# Antibody substitutions against plant cytochrome b-c1 complex subunit 6

The target is cytochrome b-c1 complex subunit 6 from Viridiplantae: MADEEPIDQKKYLEESCKPKCVRPLRAYQACMERIKGDETGHKHCTGQYFDYWSCIDNCVAPKLLDRLK

The starting binder is an antibody Fv: VH: EVQLVQSGAEVKKPGASVKVSCKASGYSFSRHDMHWVRQAPGQGLEWIGGIAPFIDYAKYRQKFQGRVTMTADTSTSTVYMELSSLRSEDTAVYYCARAIGLTRGSPLPSGLDVWGQGTLVTVSS VL: DVQVTQSPSSLSASVGDRVTITCRSSQSITDENNLSSLSWYLHKPGKAPQLLIYEVSKRASGVPDRFSGSGSGTDFTLTISSLQPEDFATYYCMQHSYMVVTFGQGTKVEIK

Predicted structure:
């Protein structure tokens, strides 16, 4: 299906952008370590999750546009 | 289309291990947590554990801690669940299920929106 | 850990009836922004569970509008406004605390 080709390109670009986003990745990992013993269920790392994927998206977006020309 | 395709049924003896695979397609694999849920005959749904693939971080229900291992292979978009020291009460249908991805409009971890077809694991002596 | 309990365990109803299933958590699961990670599933024998409702009240894609959810704090409700023959199933609520999932024990809905 044509819909799967953009997904495959996006997945590839996300992996290639990972080295540019090491700092937010490590922040997310550190947050997950800090809360791993939480039994209350109220602690989370949602902000760190968004920080990482925003970094990835900012790196991927221009590269994906270049592939559409 | 988003799909989760699981490996086939298994028959095991008590004390053995089983490894069930779940291959994802049609979405950005690393952005979504993957969970494993089982249903034994006549029982309700039971959560086993989940994994965040982009950091290879897994968390297990306490009763399975020490017997279960979940891993992800981002290159093949596949999650694995291995359950060891099998007992007859581990006989169940095992499902993988994708968690809804977080967005600014839905910033909390929430439901399991896509499920695999299930894998019957039978443990008999 | 947060536990969730459904009621009733089973019920019988006729086509067209309004059906209400409740889910109660052992502690408040509503955050400071009035959001709760509570979802509802339909499960039929031989099929995978199907997500109906997430974040208390949001319908999943393709779910008919006769299904609705409401609640906050510790008390949550799934309502089927007009029961259809295909709604014969077992229903589960599910609470999601970051990386931890808890299912209710299930409510079997039987069509008379």
């Amino acid at each position: 299906m044509a819909d799967e080709e953009p997904i495959d390109q996006k997945k590839y670009l996300e992996e290639s952008c990972k080295p540019k986003c090491v700092r937010p990745l490590r922040a997310y990992q550190a947050c997950m370590e800090r809360i791993k013993g939480d039994e209350t269920g109220h602690k989370h790392c949602t902000g760190q999750y968004f920080d990482y994927w925003s970094c990835i998206d900012n790196c991927v977006a221009p590269k994906l546009l270049d592939r559409l020309k | 289309e988003v799909q989760l395709v699981q490996s086939g049924a298994e028959v095991k003896k008590p004390g053995a291990s089983v490894k069930v695979s779940c291959k994802a397609s049609g979405y950005s694999f690393s952005r979504h947590d993957m969970h494993w849920v089982r249903q034994a005959p006549g029982q309700g749904l039971e959560w086993i554990g989940g994994i965040a693939p982009f950091i290879d971080y897994a968390k297990y229900r306490q009763k399975f801690q020490g017997r279960v291992t979940m891993t992800a292979d981002t290159s093949t978009s596949t999650v694995y669940m291995e359950l060891s020291s099998l007992r007859s009460e581990d006989t169940a249908v095992y499902y993988c299920a994708r968690a809804i991805g977080l967005t600014r409009g839905s910033p909390l971890p929430s439901g399991l929106d896509v499920w695999g077809q299930g894998t019957l694991v039978t443990v008999s002596s | 850990d947060v536990q969730v309990t459904q009621s009733p365990s089973s019920l019988s109803a006729s086509v067209g009836d309004r059906v209400t299933i409740t889910c109660r958590s052992s502690q408040s699961i509503t955050d400071e922004n009035n959001l709760s990670s509570l979802s509802w599933y339909l499960h039929k024998p031989g099929k995978a569970p199907q997500l109906l409702i997430y974040e208390v009240s949001k319908r999943a894609s393709g779910v008919p509008d006769r299904f609705s959810g409401s609640g906050s704090g510790t008390d949550f409700t799934l309502t089927i406004s007009s029961l259809q023959p295909e709604d014969f199933a077992t229903y589960y609520c599910m609470q999601h605390s970051y990386m931890v999932v808890t299912f209710g024990q299930g409510t079997k809905v039987e069509i008379k």

The site spans helical surfaces, including target Glu14, Tyr28, Met32, Tyr49, Phe50 and Trp53, and a loop from Asp38 to Cys45. HC and LC mark the binder's heavy and light chains, each numbered sequentially. All structures and effects on binding here are computed with a structure prediction model, and none is measured.

Each round starts from the running best and is compared with it. Substitutions carry forward only where stated.

## CDR-L3, CDR-H2 and CDR-H1 across the site

Round 1. LC Tyr98 in CDR-L3 hydrogen-bonds to target Tyr28 and lies against Met32, Ile35, His44 and Cys45. What does LC p.Tyr98Asp do?

Result: It is predicted to be damaging, and the variant cannot be placed reliably on the target. A short, charged side chain is probably a poor replacement for a ring on this partly hydrophobic surface.

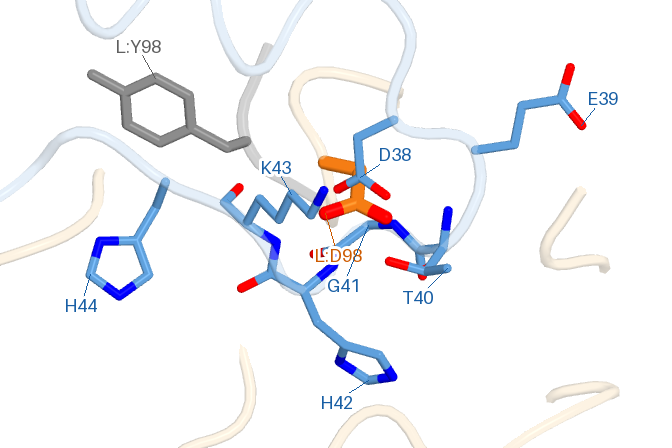
LC p.Tyr98Asp is overlaid on the earlier pose, with the old side chain gray, the new one orange and target Asp38 to His44 blue. In every panel, a dashed line is a polar contact in that particular model; the text counts only contacts that most of the models share.

Round 2. HC Phe54 in CDR-H2 nestles among target Leu25, Tyr28, Tyr49, Tyr52 and Trp53. How does HC p.Phe54Thr fare?

Result: Predicted affinity decreases, and the binding orientation becomes uncertain. Threonine is likely too small and polar to cover this aromatic patch.

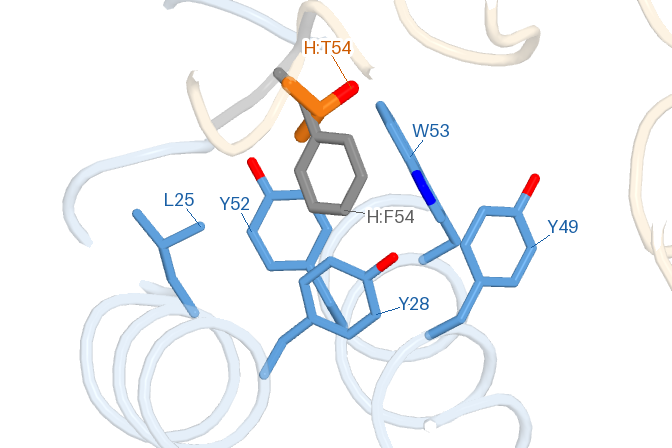
HC p.Phe54Thr is overlaid on the earlier pose among target Leu25, Tyr28, Tyr49, Tyr52 and Trp53.

Round 3. HC Ser30 in CDR-H1 rests against target Trp53. What follows from HC p.Ser30Val?

Result: The substitution is predicted to be tolerated. Valine keeps the contact, suggesting that the serine hydroxyl is dispensable. Elsewhere, framework HC Ser77 loses its hydrogen bond to target Lys11.

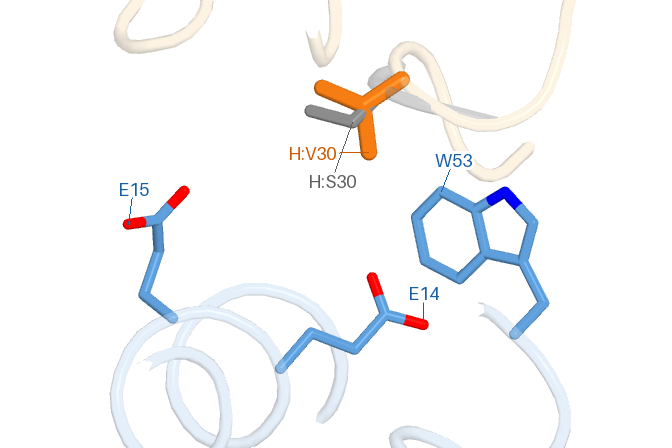
HC p.Ser30Val appears with target Glu14, Glu15 and Trp53.

Round 4. HC Arg31 in CDR-H1 forms salt bridges with target Glu14 and Asp57, touches Trp53 and makes a backbone hydrogen bond to Tyr49. It also lies near the positive charge of target Lys10. What is the effect of HC p.Arg31Ile?

Result: It is predicted to diminish binding, and no dependable arrangement of the complex emerges. Losing the salt bridges probably outweighs any relief of charge repulsion.

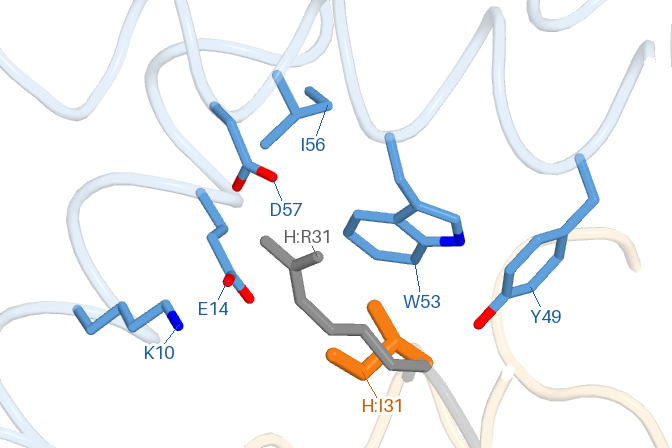
HC p.Arg31Ile is overlaid on the earlier pose near target Lys10, Glu14, Trp53 and Asp57.

Round 5. LC Ser97 in CDR-L3 sits against target Gly41. How does LC p.Ser97Asp compare?

Result: It is expected to reduce affinity. The new contacts are uncertain, but a carboxylate may be unwelcome beside a target loop that already carries Asp38 and Glu39.

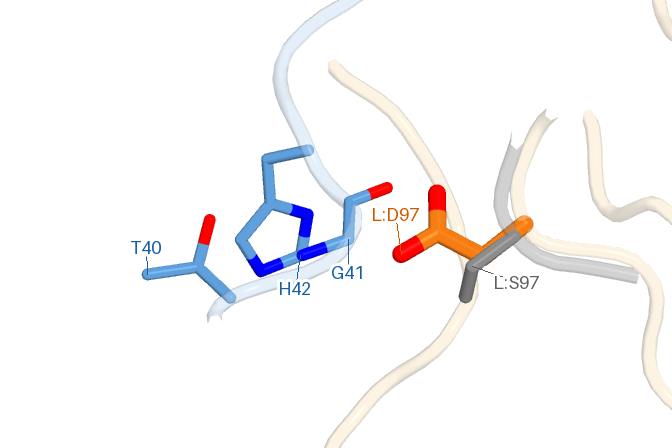
LC p.Ser97Asp is overlaid on the earlier pose beside target Thr40, Gly41 and His42.

## CDR-H2 and the helix around target Met32

Round 6. HC Tyr57 in CDR-H2 contacts target Met32. What happens when HC p.Tyr57Phe removes its hydroxyl?

Result: Predicted affinity increases, and this variant becomes the running best. The ring now meets target Glu33 and Lys36 as well as Met32, while HC Phe54 gains a backbone hydrogen bond to target Lys18. Without the hydroxyl, the ring may settle more easily against the nonpolar parts of those helical side chains.

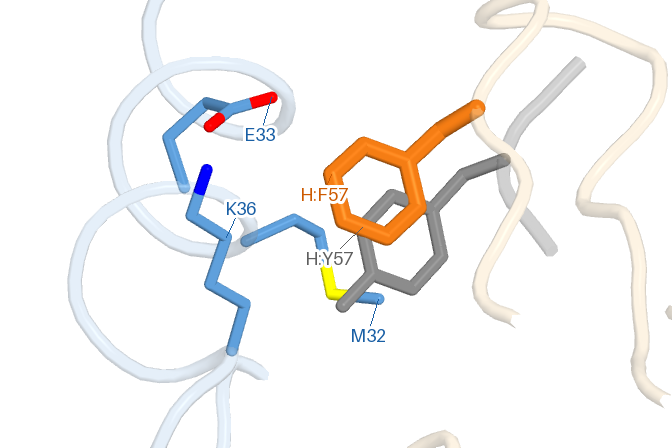
HC p.Tyr57Phe appears with target Met32, Glu33 and Lys36.

Round 7. Nearby, HC Ile55 fits against target Tyr28, Gln29 and Met32. What does HC p.Ile55Tyr do?

Result: It is predicted to be severely damaging, leaving no trustworthy placement of the antibody. The long, rigid tyrosine probably crowds a space that accommodates isoleucine.

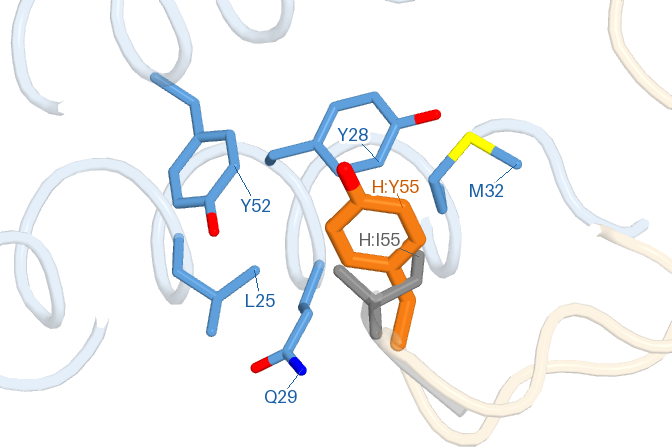
HC p.Ile55Tyr is shown among target Leu25, Tyr28, Gln29, Met32 and Tyr52.

## The aromatic patch and its surroundings

Round 8. HC His32 in CDR-H1 has no consistent target partner, while HC Leu102 in CDR-H3 leans on target Tyr49 and Phe50. How does HC p.His32Tyr/p.Leu102Pro fare?

Result: Predicted affinity is essentially unchanged. HC Tyr32 remains unengaged, and the proline contacts target Thr46 and Tyr49. HC Thr74 gains a hydrogen bond to target Glu15, while HC Phe54 loses its bond to target Lys18. These exchanges may balance out.

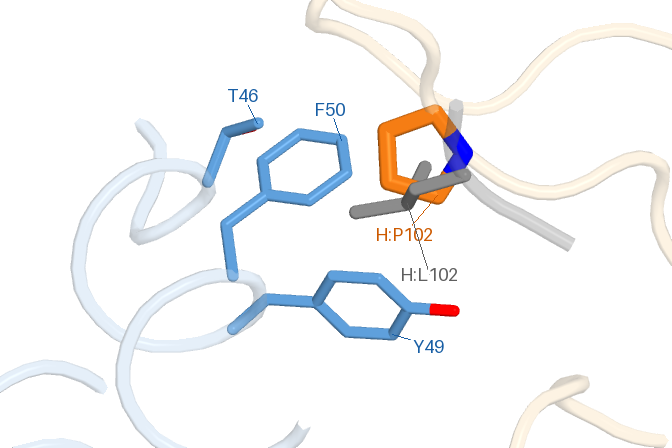
HC p.Leu102Pro appears with target Thr46, Tyr49 and Phe50.

Round 9. In the running best, HC Phe54 touches target Leu25, Tyr28, Tyr52 and Trp53 and has its backbone bond to Lys18. LC Asp31 in CDR-L1 makes no lasting contact. What comes of HC p.Phe54Met/LC p.Asp31Tyr?

Result: The pair is predicted to be tolerated. Methionine retains target Tyr28, Tyr52 and Trp53, and the new tyrosine reaches target His42. A large hydrophobic side chain may preserve packing that threonine cannot, although the LC substitution could be masking a cost.

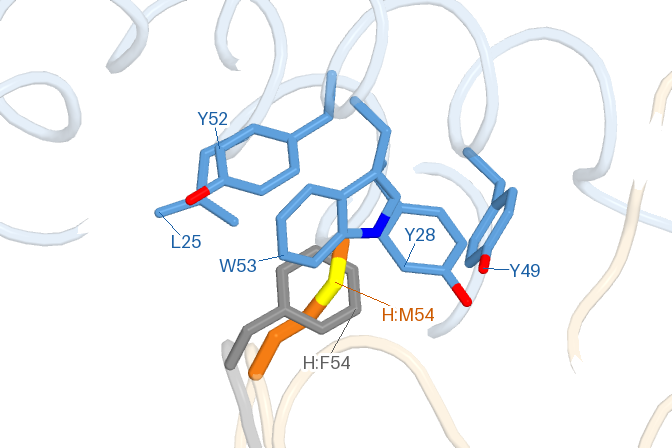
HC p.Phe54Met is shown among target Leu25, Tyr28, Tyr49, Tyr52 and Trp53.

Round 10. Neither HC Asp56 in CDR-H2 nor LC Thr30 in CDR-L1 consistently touches the target. What is the effect of HC p.Asp56Asn/LC p.Thr30Asp?

Result: Predicted binding stays about the same, and neither new residue engages. HC Lys59 gains contact with target Lys36 and a hydrogen bond to the Asp38 backbone, while HC Ser28 and Ser30 let go of target Glu14 and Trp53, respectively. Target Lys10 now lies near HC Arg104 instead of HC Arg31. The shifts appear to offset one another.

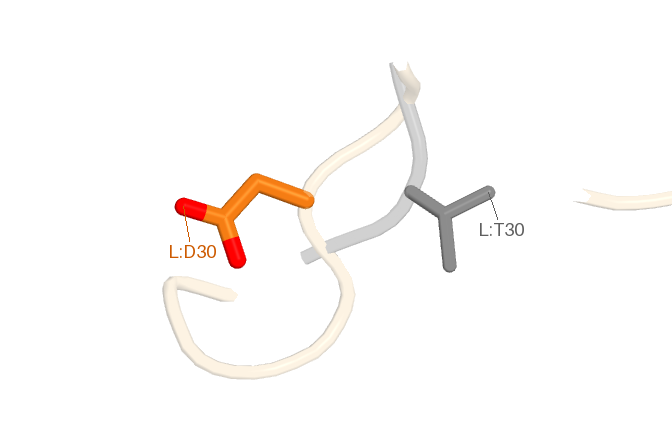
LC p.Thr30Asp is shown with the old binder overlaid on the new pose and no target residue near enough to draw.

Round 11. HC Ala52 in CDR-H2 has no regular contact with the target. What follows from HC p.Ala52Val?

Result: It is predicted to boost binding and joins the running best. Valine grazes target Tyr28 and Met32, and HC Lys59 gains a hydrogen bond to the target Asp38 backbone. HC Phe54 loses its bond to target Lys18, and LC Met99 its contact with target Met32. Valine may fill a small gap, though such faint contacts only partly explain the gain.

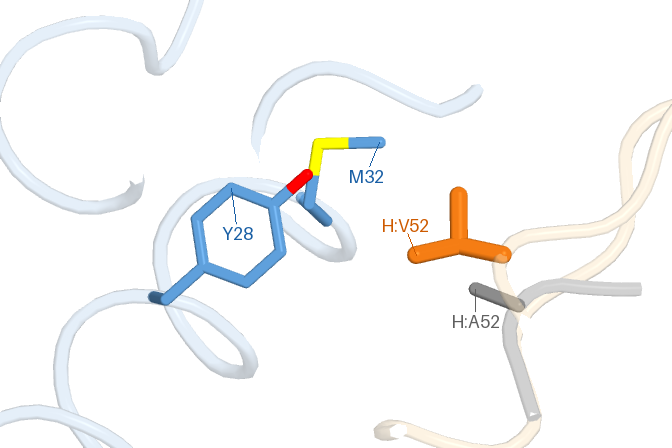
HC p.Ala52Val appears beside target Tyr28 and Met32.

## CDR-H3 and CDR-L3

Round 12. HC Gly101 in CDR-H3 lacks a stable target contact. How does HC p.Gly101Arg compare?

Result: It is predicted to be tolerated. Arginine only brushes target Tyr49 and forms no salt bridge, so it probably finds room but little to hold.

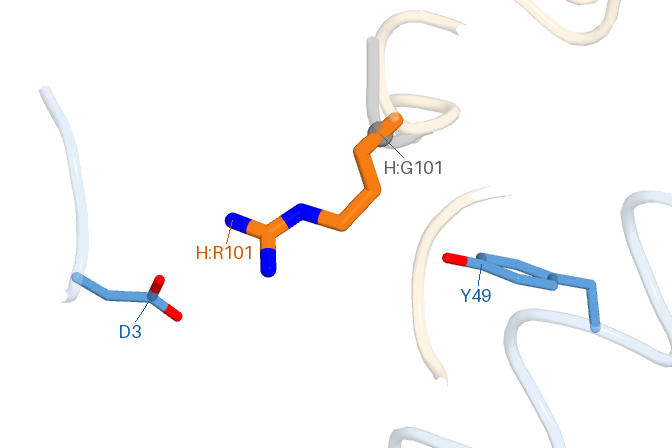
HC p.Gly101Arg is shown with target Asp3 and Tyr49.

Round 13. LC Val100 in CDR-L3 rests on target Gly41. What does LC p.Val100Leu do?

Result: Expected affinity holds level. Leucine contacts target Glu39 instead, apparently an even trade along the same loop.

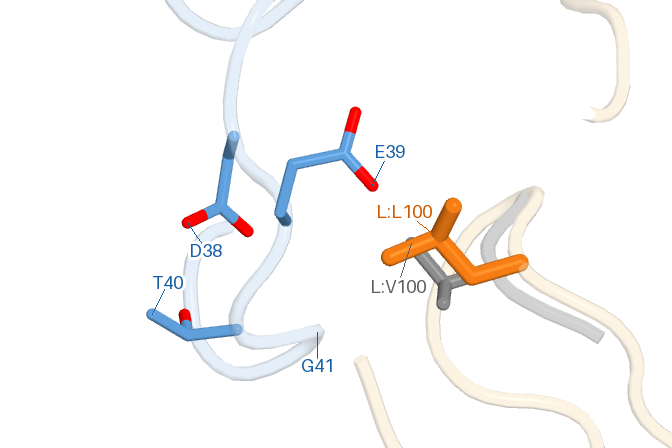
LC p.Val100Leu appears beside target Asp38 to Gly41.

Round 14. HC Arg104 in CDR-H3 lies against target Phe50 and hydrogen-bonds to Ser54. What happens with HC p.Arg104Tyr?

Result: Predicted affinity decreases sharply. Tyrosine contacts target Met32 instead, and HC Gly105 forms a hydrogen bond with target Cys45, backbone to backbone. LC Tyr98 loses target Met32, Ile35 and Cys45. This suggests a broad rearrangement that disrupts LC packing too.

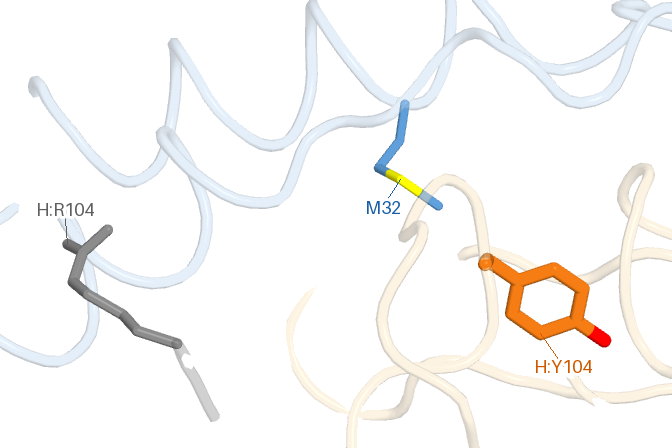
HC p.Arg104Tyr is shown near target Met32, with the old binder overlaid on the new pose.

Round 15. Starting again from HC Arg104, with its contacts to target Phe50 and Ser54, how does HC p.Arg104Ser fare?

Result: It is expected to reduce affinity. Serine only skims target Tyr28 and Met32, and HC Pro107 moves from target Phe50 to His44. Since neither a ring nor a small polar group replaces it, arginine probably contributes through both reach and hydrogen bonding.

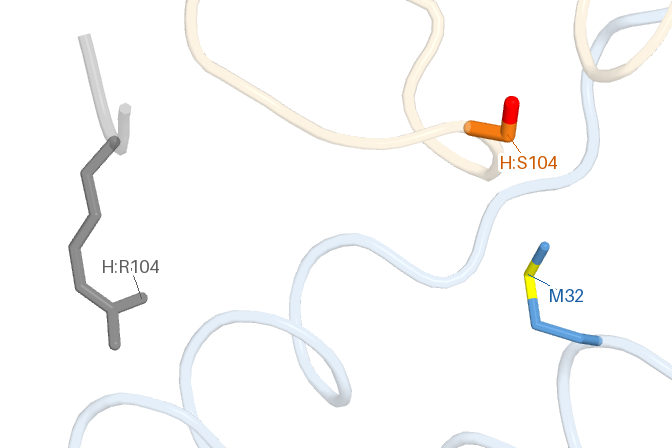
HC p.Arg104Ser is shown near target Met32, with the old binder overlaid on the new pose.

Round 16. HC Asp56 has no consistent target partner, and LC Ser97 touches target Gly41. What comes of HC p.Asp56Asn/LC p.Ser97Gly?

Result: The pair is predicted to be advantageous and is carried forward. Asparagine stays unengaged, and glycine only grazes target Gly41. HC Val52 settles against target Tyr28, while HC Pro107 trades target Phe50 for His44 and a backbone hydrogen bond to Thr46. HC Ile55 loses target Met32, and LC Tyr98 loses target Cys45.

Glycine may let the neighboring loops resettle. However, neither substitution can be credited alone, because round 10 tests HC p.Asp56Asn with a different partner and background.

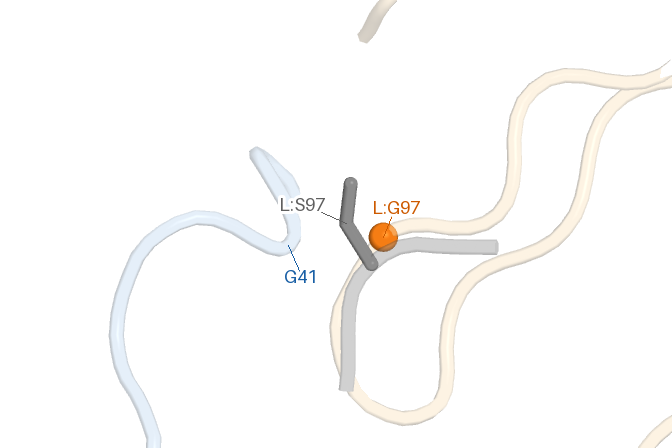
LC p.Ser97Gly appears beside target Gly41.

## The whole interface

The overall best design carries HC p.Ala52Val/p.Asp56Asn/p.Tyr57Phe and LC p.Ser97Gly: VH: EVQLVQSGAEVKKPGASVKVSCKASGYSFSRHDMHWVRQAPGQGLEWIGGIVPFINFAKYRQKFQGRVTMTADTSTSTVYMELSSLRSEDTAVYYCARAIGLTRGSPLPSGLDVWGQGTLVTVSS VL: DVQVTQSPSSLSASVGDRVTITCRSSQSITDENNLSSLSWYLHKPGKAPQLLIYEVSKRASGVPDRFSGSGSGTDFTLTISSLQPEDFATYYCMQHGYMVVTFGQGTKVEIK

Its predicted binding is far better than that of the starting design, though confidence in the modelled interface is moderate.

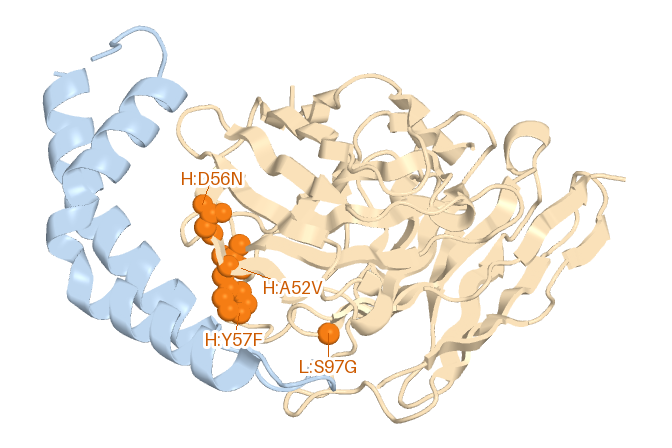
The whole complex shows the target in pale blue and the binder in pale orange, with side chains that differ from the start as orange spheres.

The predictions favor hydrophobic cover for the target's helices. That means a large nonpolar side chain at HC 54 against the aromatic patch, and valine at HC 52, isoleucine at HC 55 and phenylalanine at HC 57 along target Tyr28 to Lys36. They also favor keeping HC Arg31 for target Glu14 and Asp57, and HC Arg104 for target Phe50 and Ser54. Near the target loop, they prefer the LC Tyr98 ring with a small, uncharged neighbor at LC 97.

HC 30, HC 101 and LC 100 appear more permissive. The predictions argue against aspartate at LC 97 or 98, a small polar residue at HC 54, a bulky ring at HC 55, and giving up the arginine at HC 31 or 104.